User: The target is a bacterial PIN domain-containing protein, and the binder is a nanobody, numbered sequentially along its chain.

Target: MKSVYLIDSVILIDHLNGIKEATDWLLKNSERSVISVISRAEILAGIDQIDLKSTRLFLNTFQCYSIDEKIADKAAELRKKFRWKLPDAFQAAFAELNKISLVTRNTKDFRPEKHAFVFIPYTL

Starting nanobody: QVQLQESGGGLVQAGGSLRLSCAASGNTDSIVLMGWYRQAPGKEREFVAGILIFVITYADSVKGRFTISRDNAKNTVYLQMNSLKPEDTAVYYCAARSAETREKYWGQGTQVTVSS

Computed backbone of the complex, before any changes:
Amino acid sequence: MKSVYLIDSVILIDHLNGIKEATDWLLKNSERSVISVISRAEILAGIDQIDLKSTRLFLNTFQCYSIDEKIADKAAELRKKFRWKLPDAFQAAFAELNKISLVTRNTKDFRPEKHAFVFIPYTL
Amino acid sequence: QVQLQESGGGLVQAGGSLRLSCAASGNTDSIVLMGWYRQAPGKEREFVAGILIFVITYADSVKGRFTISRDNAKNTVYLQMNSLKPEDTAVYYCAARSAETREKYWGQGTQVTVSS
Repeated sequence: MKSVYLIDSVILIDHLNGIKEATDWLLKNSERSVISVISRAEILAGIDQIDLKSTRLFLNTFQCYSIDEKIADKAAELRKKFRWKLPDAFQAAFAELNKISLVTRNTKDFRPEKHAFVFIPYTL
Repeated sequence: QVQLQESGGGLVQAGGSLRLSCAASGNTDSIVLMGWYRQAPGKEREFVAGILIFVITYADSVKGRFTISRDNAKNTVYLQMNSLKPEDTAVYYCAARSAETREKYWGQGTQVTVSS
């Protein structure tokens, strides 16, 4: 199945916090979605120990993109150009180099009218 | 592998209630999603209710009328369907997704018919 979505950490966090819009989106779209090691790290770092095993199982349902030098160089370029924090620059680099959409609620940094790779799945 | 067995379907008058059950067997330790989908004649299968790890969600069309619950000891999910409408008529399918295989498994379906 062809992946078309890179899920940003905020969407996964919304789901884990019980936000219906995030859960609904994930249930509909997860089979065409990937995550990155950036999001995997952010989620696992923020979850309580009691939920760690179930959260790892959840994250394991996604293909997970790893960082290499090509992604790192692109992230550096994007950070320099747009002044994004480095984790956000990596997410944008993954989306651009893999030609897929970054699914996020972070409209402060990721404006869909400025960046074609941005997809806003819901507003809260 | 995961096998799913639905039960509880039938014919009911509008405004009535039914309770569906879905028992999972096989390699159930890696199940991260269990839930219900439905397919009306001539329509695509649509999501109804699900438990994704520890979060419950519902389709807008059934919210407030249907309740999903899970008995982890029996590896069984239930769908309590209240205030049934003719629009709820469909084959209801249980689904489960495994983190280990990344596959979605389906039951054979149970018919729910709501007469006006």

Advisor: All structures and binding effects here are computed rather than measured, and they may be mistaken.

User: What does Leu52→Asp do in the nanobody's CDR2?

Advisor: The starting design has no reliable placement on the target, so Leu52 has no known partners. The mutation is predicted to be damaging, and the mutant is not placed reliably either. Contacts cannot explain the result, though a charge may suit this position poorly. The start remains the baseline.

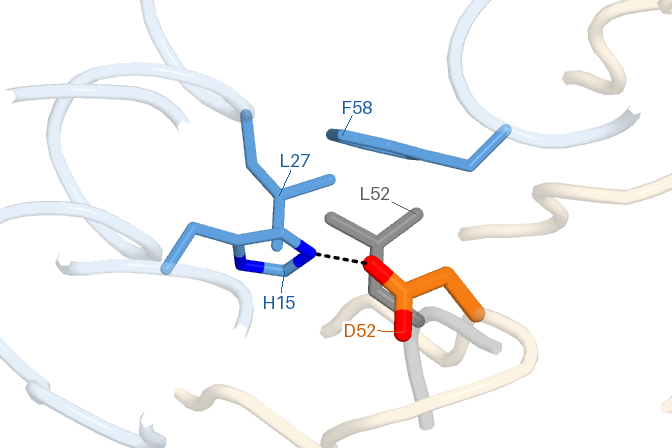
Leu52→Asp near the target's His15, Leu27 and Phe58, with the old side chain gray, the new one orange and target residues blue. The close-ups each come from a single predicted structure, whose polar contacts are dashed; the text goes by what most predictions agree on, which may be fewer bonds.

User: What about Tyr58→Asp, also in CDR2 and without known partners?

Advisor: It is predicted to be advantageous and becomes the baseline. The nanobody now settles into a defined position, with the backbone of Asp58 hydrogen-bonding to the target's Lys20. That bond does not need the new side chain, so the benefit may come from shedding a bulky ring or adding negative charge near the lysine.

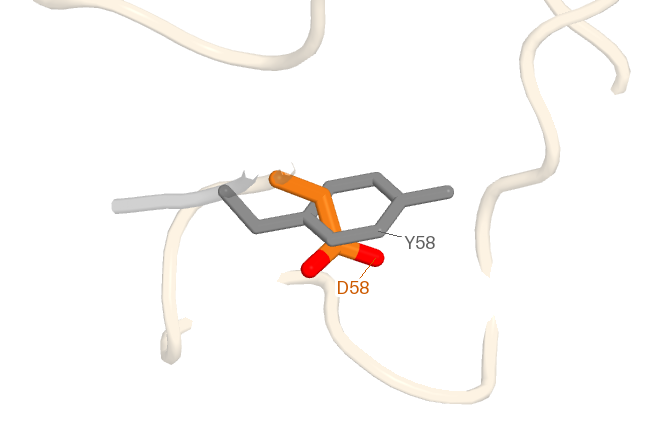
Tyr58→Asp, with no target residue close enough to be drawn.

User: Next door in CDR2, Ala59 just grazes the target's Lys20. How does Ala59→Gly fare?

Advisor: The prediction is strongly damaging, and the binding position becomes uncertain. So faint a contact hardly explains this. Glycine may loosen the backbone that presents Asp58.

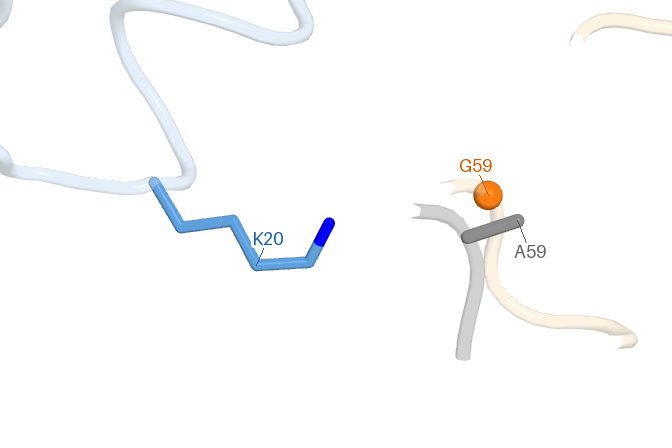
Ala59→Gly beside the target's Lys20.

User: Suppose CDR2 takes Thr57→His together with Asp58→Tyr. Thr57 rests on the target's Thr23 and hydrogen-bonds to its Asp24, while Asp58 has the backbone bond to Lys20.

Advisor: The pair is predicted to be very damaging, and no dependable complex emerges. Restoring tyrosine undoes the earlier gain, which makes it a suspect, but this mutant cannot separate the two effects.

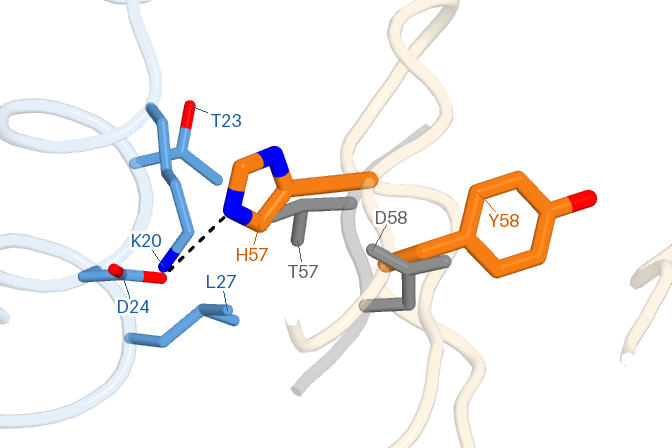
Thr57→His and Asp58→Tyr with the target's Lys20, Thr23, Asp24 and Leu27.

User: In CDR3, Arg102 hydrogen-bonds to the target's backbone at Asn60 and Phe62 and leans on Thr61. What happens with Arg102→Tyr?

Advisor: This is predicted to be severely damaging, leaving the nanobody without a clear placement. Arginine offers several hydrogen-bond donors on a long, flexible, positively charged arm, which a rigid tyrosine probably cannot imitate.

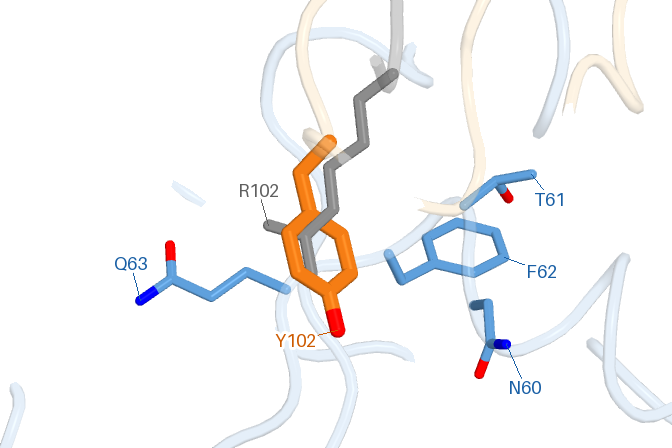
Arg102→Tyr with the target's Asn60, Thr61, Phe62 and Gln63.

User: How about Phe54→Gln in CDR2 plus Ala99→Leu in CDR3? Phe54 touches the target's Leu16 and Asp51, and Ala99 touches its Leu57.

Advisor: Together they are predicted to be highly damaging, and the docking is no longer trustworthy. Glutamine gives up an aromatic surface, while leucine may crowd a spot that fits alanine. Either or both could be responsible.

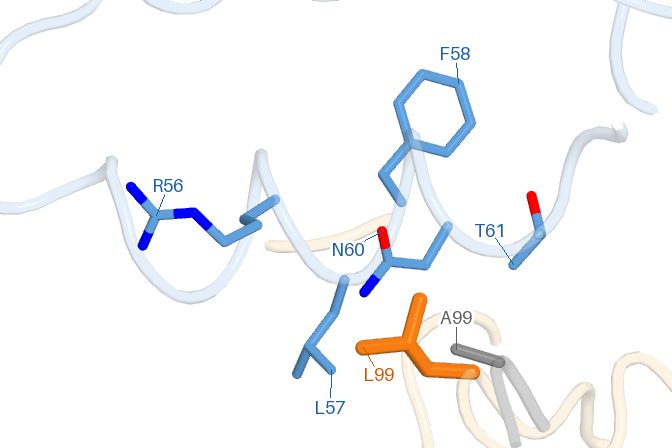
Ala99→Leu laid onto the earlier design's pose, near the target's Leu57, Asn60 and Thr61.

User: And Leu52→Phe with Ile53→Phe? In CDR2, Leu52 lies against the target's His15 and Phe58, and Ile53 against its Ser54 and Phe58.

Advisor: The predicted effect is strongly damaging, with no settled binding position. Both residues stay hydrophobic, so shape is the likelier problem. One ring may not fit, or two neighboring rings may compete for room around the target's Phe58.

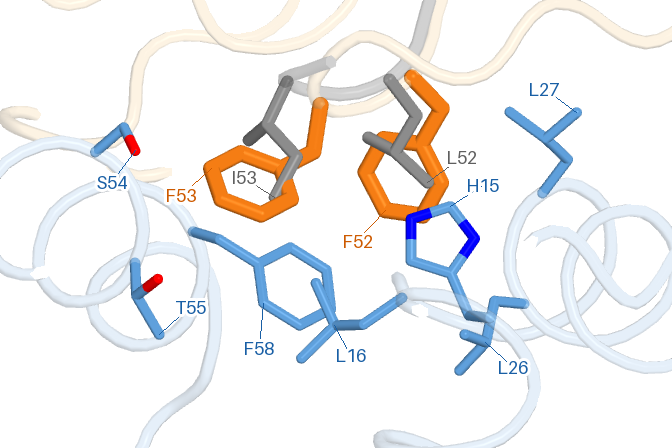
Leu52→Phe and Ile53→Phe with the target's His15, Leu27, Ser54 and Phe58.

User: What if Ile53→Leu is combined with Arg102→Ser? The old residues still touch the target's Ser54 and Phe58, and its Asn60 to Phe62 stretch, respectively.

Advisor: This mutant is also predicted to be very damaging and cannot be placed with confidence. Serine is probably too short to reach the backbone that arginine binds, and leucine branches differently from isoleucine. Their separate costs are unknown.

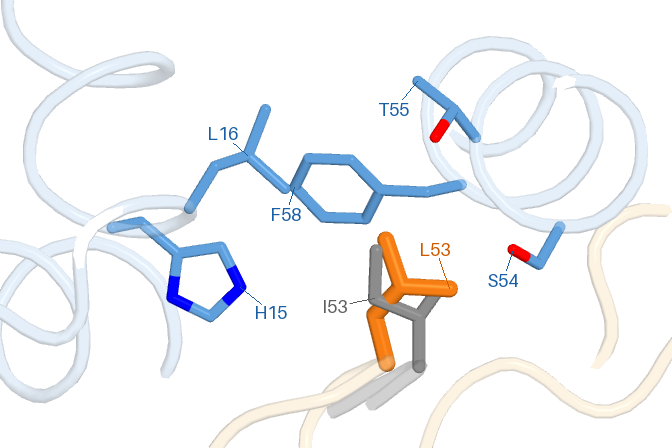
Ile53→Leu with the target's His15, Leu16, Ser54, Thr55 and Phe58.

User: Consider Leu52→Trp with Lys104→Tyr. Leu52 contacts the target's His15 and Phe58, while Lys104, in CDR3, only brushes its Glu31.

Advisor: The combination is predicted to be advantageous, and both mutations enter the baseline. Trp52 keeps the old partners and also reaches the target's Leu26, Leu27 and Phe62, while Tyr104 lies against Glu31. Elsewhere, the nanobody's Ile53, Phe54 and Arg97 pick up the target's Leu57, Ser54 and Thr61, respectively. Fuller coverage of a hydrophobic patch by tryptophan is a plausible reason, although neither mutation is tested alone.

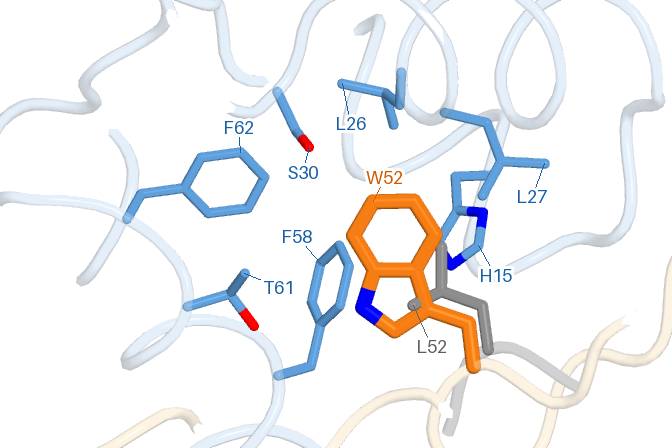
Leu52→Trp among the target's His15, Leu26, Leu27, Phe58 and Phe62.

User: Val55 in CDR2 sits against the target's His15. What is expected of Val55→His?

Advisor: It is predicted to be heavily damaging, and the complex loses its defined arrangement. A larger, more polar ring may not fit where the compact valine meets the target's helix.

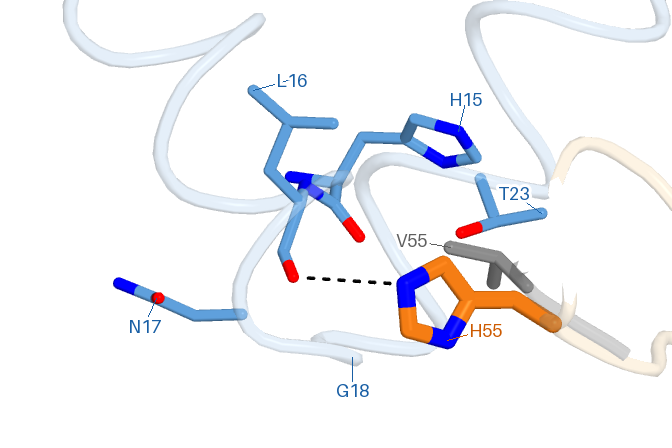
Val55→His with the target's His15, Leu16, Gly18 and Thr23.

User: Over in CDR1, Val32 touches the target's Leu57 and Thr61. How does Val32→Met compare?

Advisor: Strongly damaging is again the prediction, with no reliable docking. Methionine is hydrophobic too, but longer and more flexible, which suggests that this spot prefers a short, branched side chain.

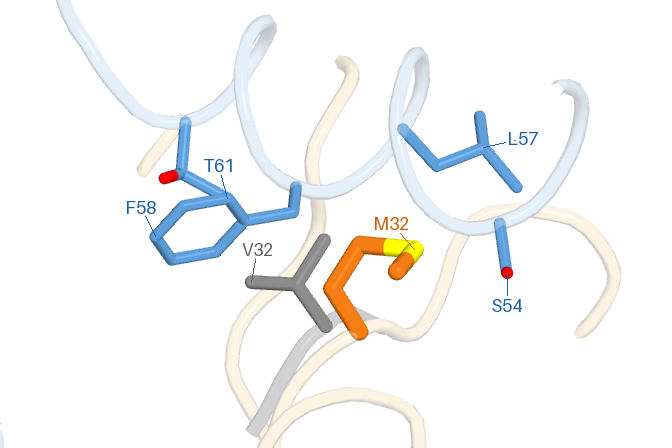
Val32→Met with the target's Ser54, Leu57, Phe58 and Thr61.

User: Phe54 in CDR2 now contacts the target's Leu16 and Ser54. What about Phe54→Trp?

Advisor: That is predicted to be highly advantageous, and it is carried forward. Trp54 keeps both partners, adds the target's Asp51 and hydrogen-bonds to the backbone of Leu16. The indole offers a broader face and an NH donor that phenylalanine lacks. These apparently outweigh the lost packing of the nanobody's Ile53 and Arg102 against the target's Leu57 and Phe62, respectively.

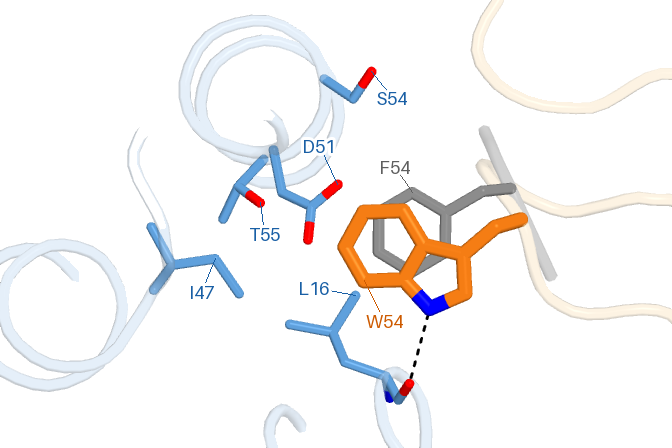
Phe54→Trp with the target's Leu16, Ile47, Asp51 and Ser54.

User: What does Thr57→His do alone? In this baseline, Thr57 hydrogen-bonds to the target's Lys20 and rests on its Thr23.

Advisor: It is predicted to be tolerated, with essentially no change, so the baseline keeps threonine. His57 lies against the target's Lys20 and Thr23 and hydrogen-bonds to Asp24, while the nanobody's Arg102 regains its packing against Phe62. Swapping one hydrogen bond for another seems an even trade. This points to Asp58→Tyr as the trouble in the earlier pair, though the baseline has since changed.

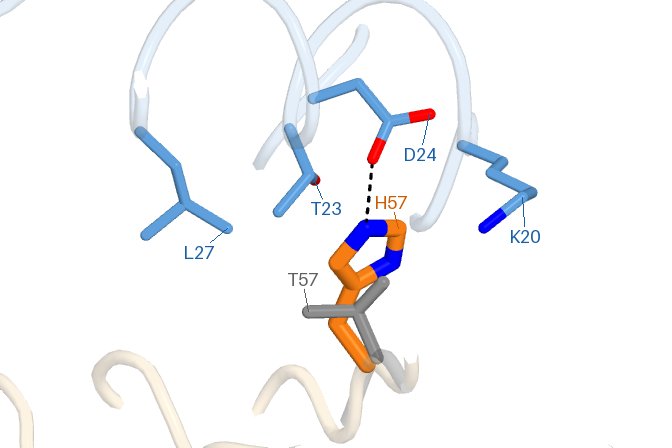
Thr57→His with the target's Lys20, Thr23, Asp24 and Leu27.

User: And Trp54→Met, replacing the CDR2 residue that bonds to the target's Leu16 backbone and touches Leu16, Asp51 and Ser54?

Advisor: The mutation is predicted to be severely damaging. Met54 retains only the target's Ser54, and the nanobody's Ala99 loses Leu57. Added contacts from Trp52 to the target's Thr61 and Phe62, and from Ile53 to Leu57, do not compensate. The position probably needs the broad ring and its donor more than hydrophobicity alone.

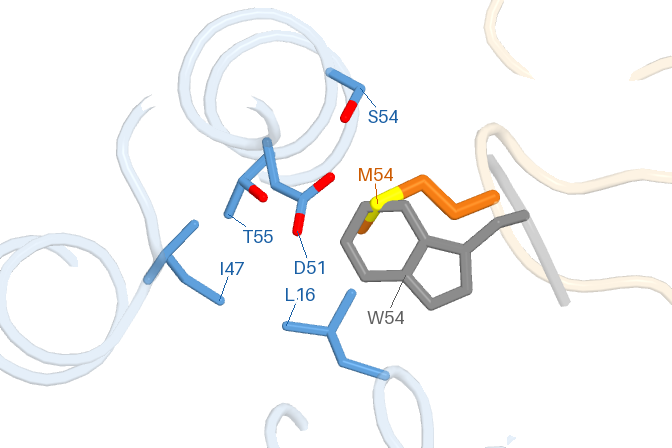
Trp54→Met with the target's Leu16, Ile47, Asp51 and Ser54.

User: Arg102 in CDR3 bonds to the target's backbone at Asn60 and Phe62 and now touches both Thr61 and Gln63. How does Arg102→Gln fare?

Advisor: It is predicted to be very damaging. Yet Gln102 keeps both backbone bonds and the Thr61 contact, losing only Gln63, and the nanobody's Trp52 and Ile53 gain contacts. The contacts therefore explain little. Arginine's positive charge may matter, since it could favor the exposed carbonyls at the end of the target's helix.

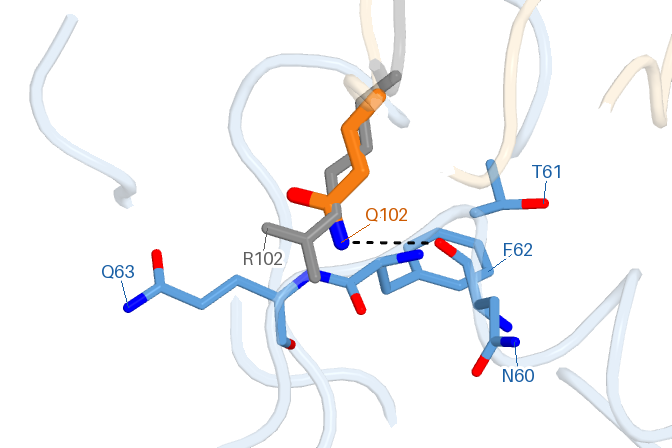
Arg102→Gln with the target's Asn60, Thr61, Phe62 and Gln63.

User: Arg97, also in CDR3, hydrogen-bonds to the target's Ser30 and leans on its Thr61. What does Arg97→Leu do?

Advisor: The change is predicted to be advantageous and joins the baseline. Leu97 keeps Thr61 but gives up the hydrogen bond. The nanobody's Ala99, Arg102 and Tyr104 also lose the target's Asn60, Gln63 and Glu31, respectively. Contacts do not account for the gain, but leucine may cover Thr61 without the cost of partly burying a charge.

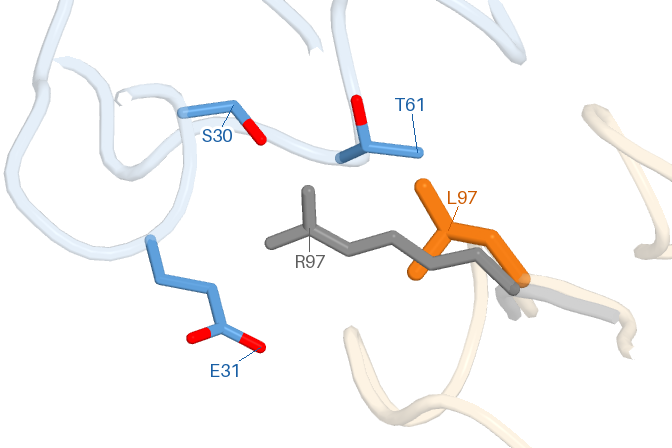
Arg97→Leu with the target's Ser30, Glu31 and Thr61.

User: Ile53 in CDR2 now sits against the target's Leu16 and Phe58. What about Ile53→Tyr?

Advisor: A strongly damaging effect is predicted, and the binding position becomes uncertain. Tyrosine is probably too bulky for the space between those hydrophobic residues. Crowding might also explain the earlier double mutant with phenylalanine here.

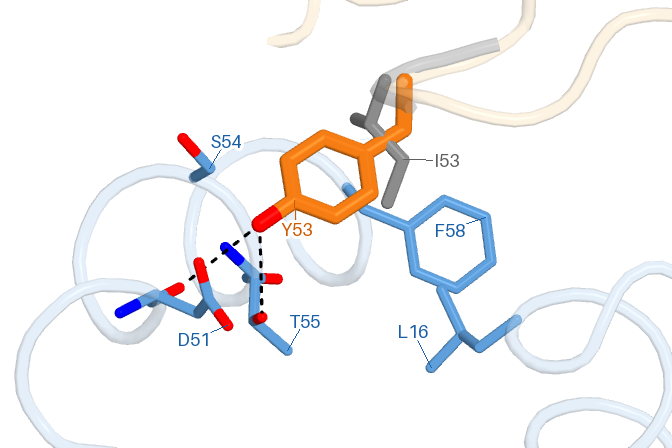
Ile53→Tyr with the target's Leu16, Asp51, Ser54, Thr55 and Phe58.

User: Which design comes out best overall?

Advisor: It is the baseline carrying Leu52→Trp, Phe54→Trp, Tyr58→Asp, Arg97→Leu and Lys104→Tyr. It is predicted to bind far better than the start, with a confidently modelled interface.

Best design: QVQLQESGGGLVQAGGSLRLSCAASGNTDSIVLMGWYRQAPGKEREFVAGIWIWVITDADSVKGRFTISRDNAKNTVYLQMNSLKPEDTAVYYCAALSAETREYYWGQGTQVTVSS

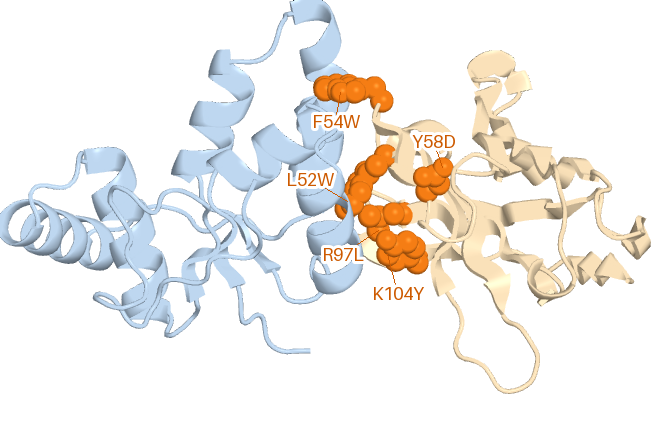
The whole final complex, with the target pale blue, the nanobody pale orange and the side chains that differ from the start as orange spheres.

User: So what does this target want from a binder?

Advisor: The predictions favor a largely hydrophobic CDR2 laid across the target's helices. The nanobody's Trp52 covers the target's His15, Leu26, Leu27 and Phe58, with framework Phe47 also meeting Leu27. Trp54 has the clearest individual support, combining a broad ring with a hydrogen bond to the target's Leu16 backbone. Beside these rings, compact branched residues are favored at nanobody positions 53 and 55, as is valine at 32 against the target's Leu57 and Thr61.

Along the polar edge, nanobody position 57 accepts threonine or histidine, while aspartate is preferred at 58, followed by alanine at 59. In CDR3, the predictions favor leucine at 97 against the target's Thr61 and arginine at 102 for the backbone of Asn60 and Phe62. The nanobody's Ala99 touches the target's Leu57 but is never varied alone, and Tyr104 ends up without a contact.

The changes they disfavor in the nanobody are extra bulk at 32, 53 or 55, aspartate at 52, loss of the ring at 54, tyrosine at 58, glycine at 59 and replacement of Arg102, even by a residue that keeps its hydrogen bonds.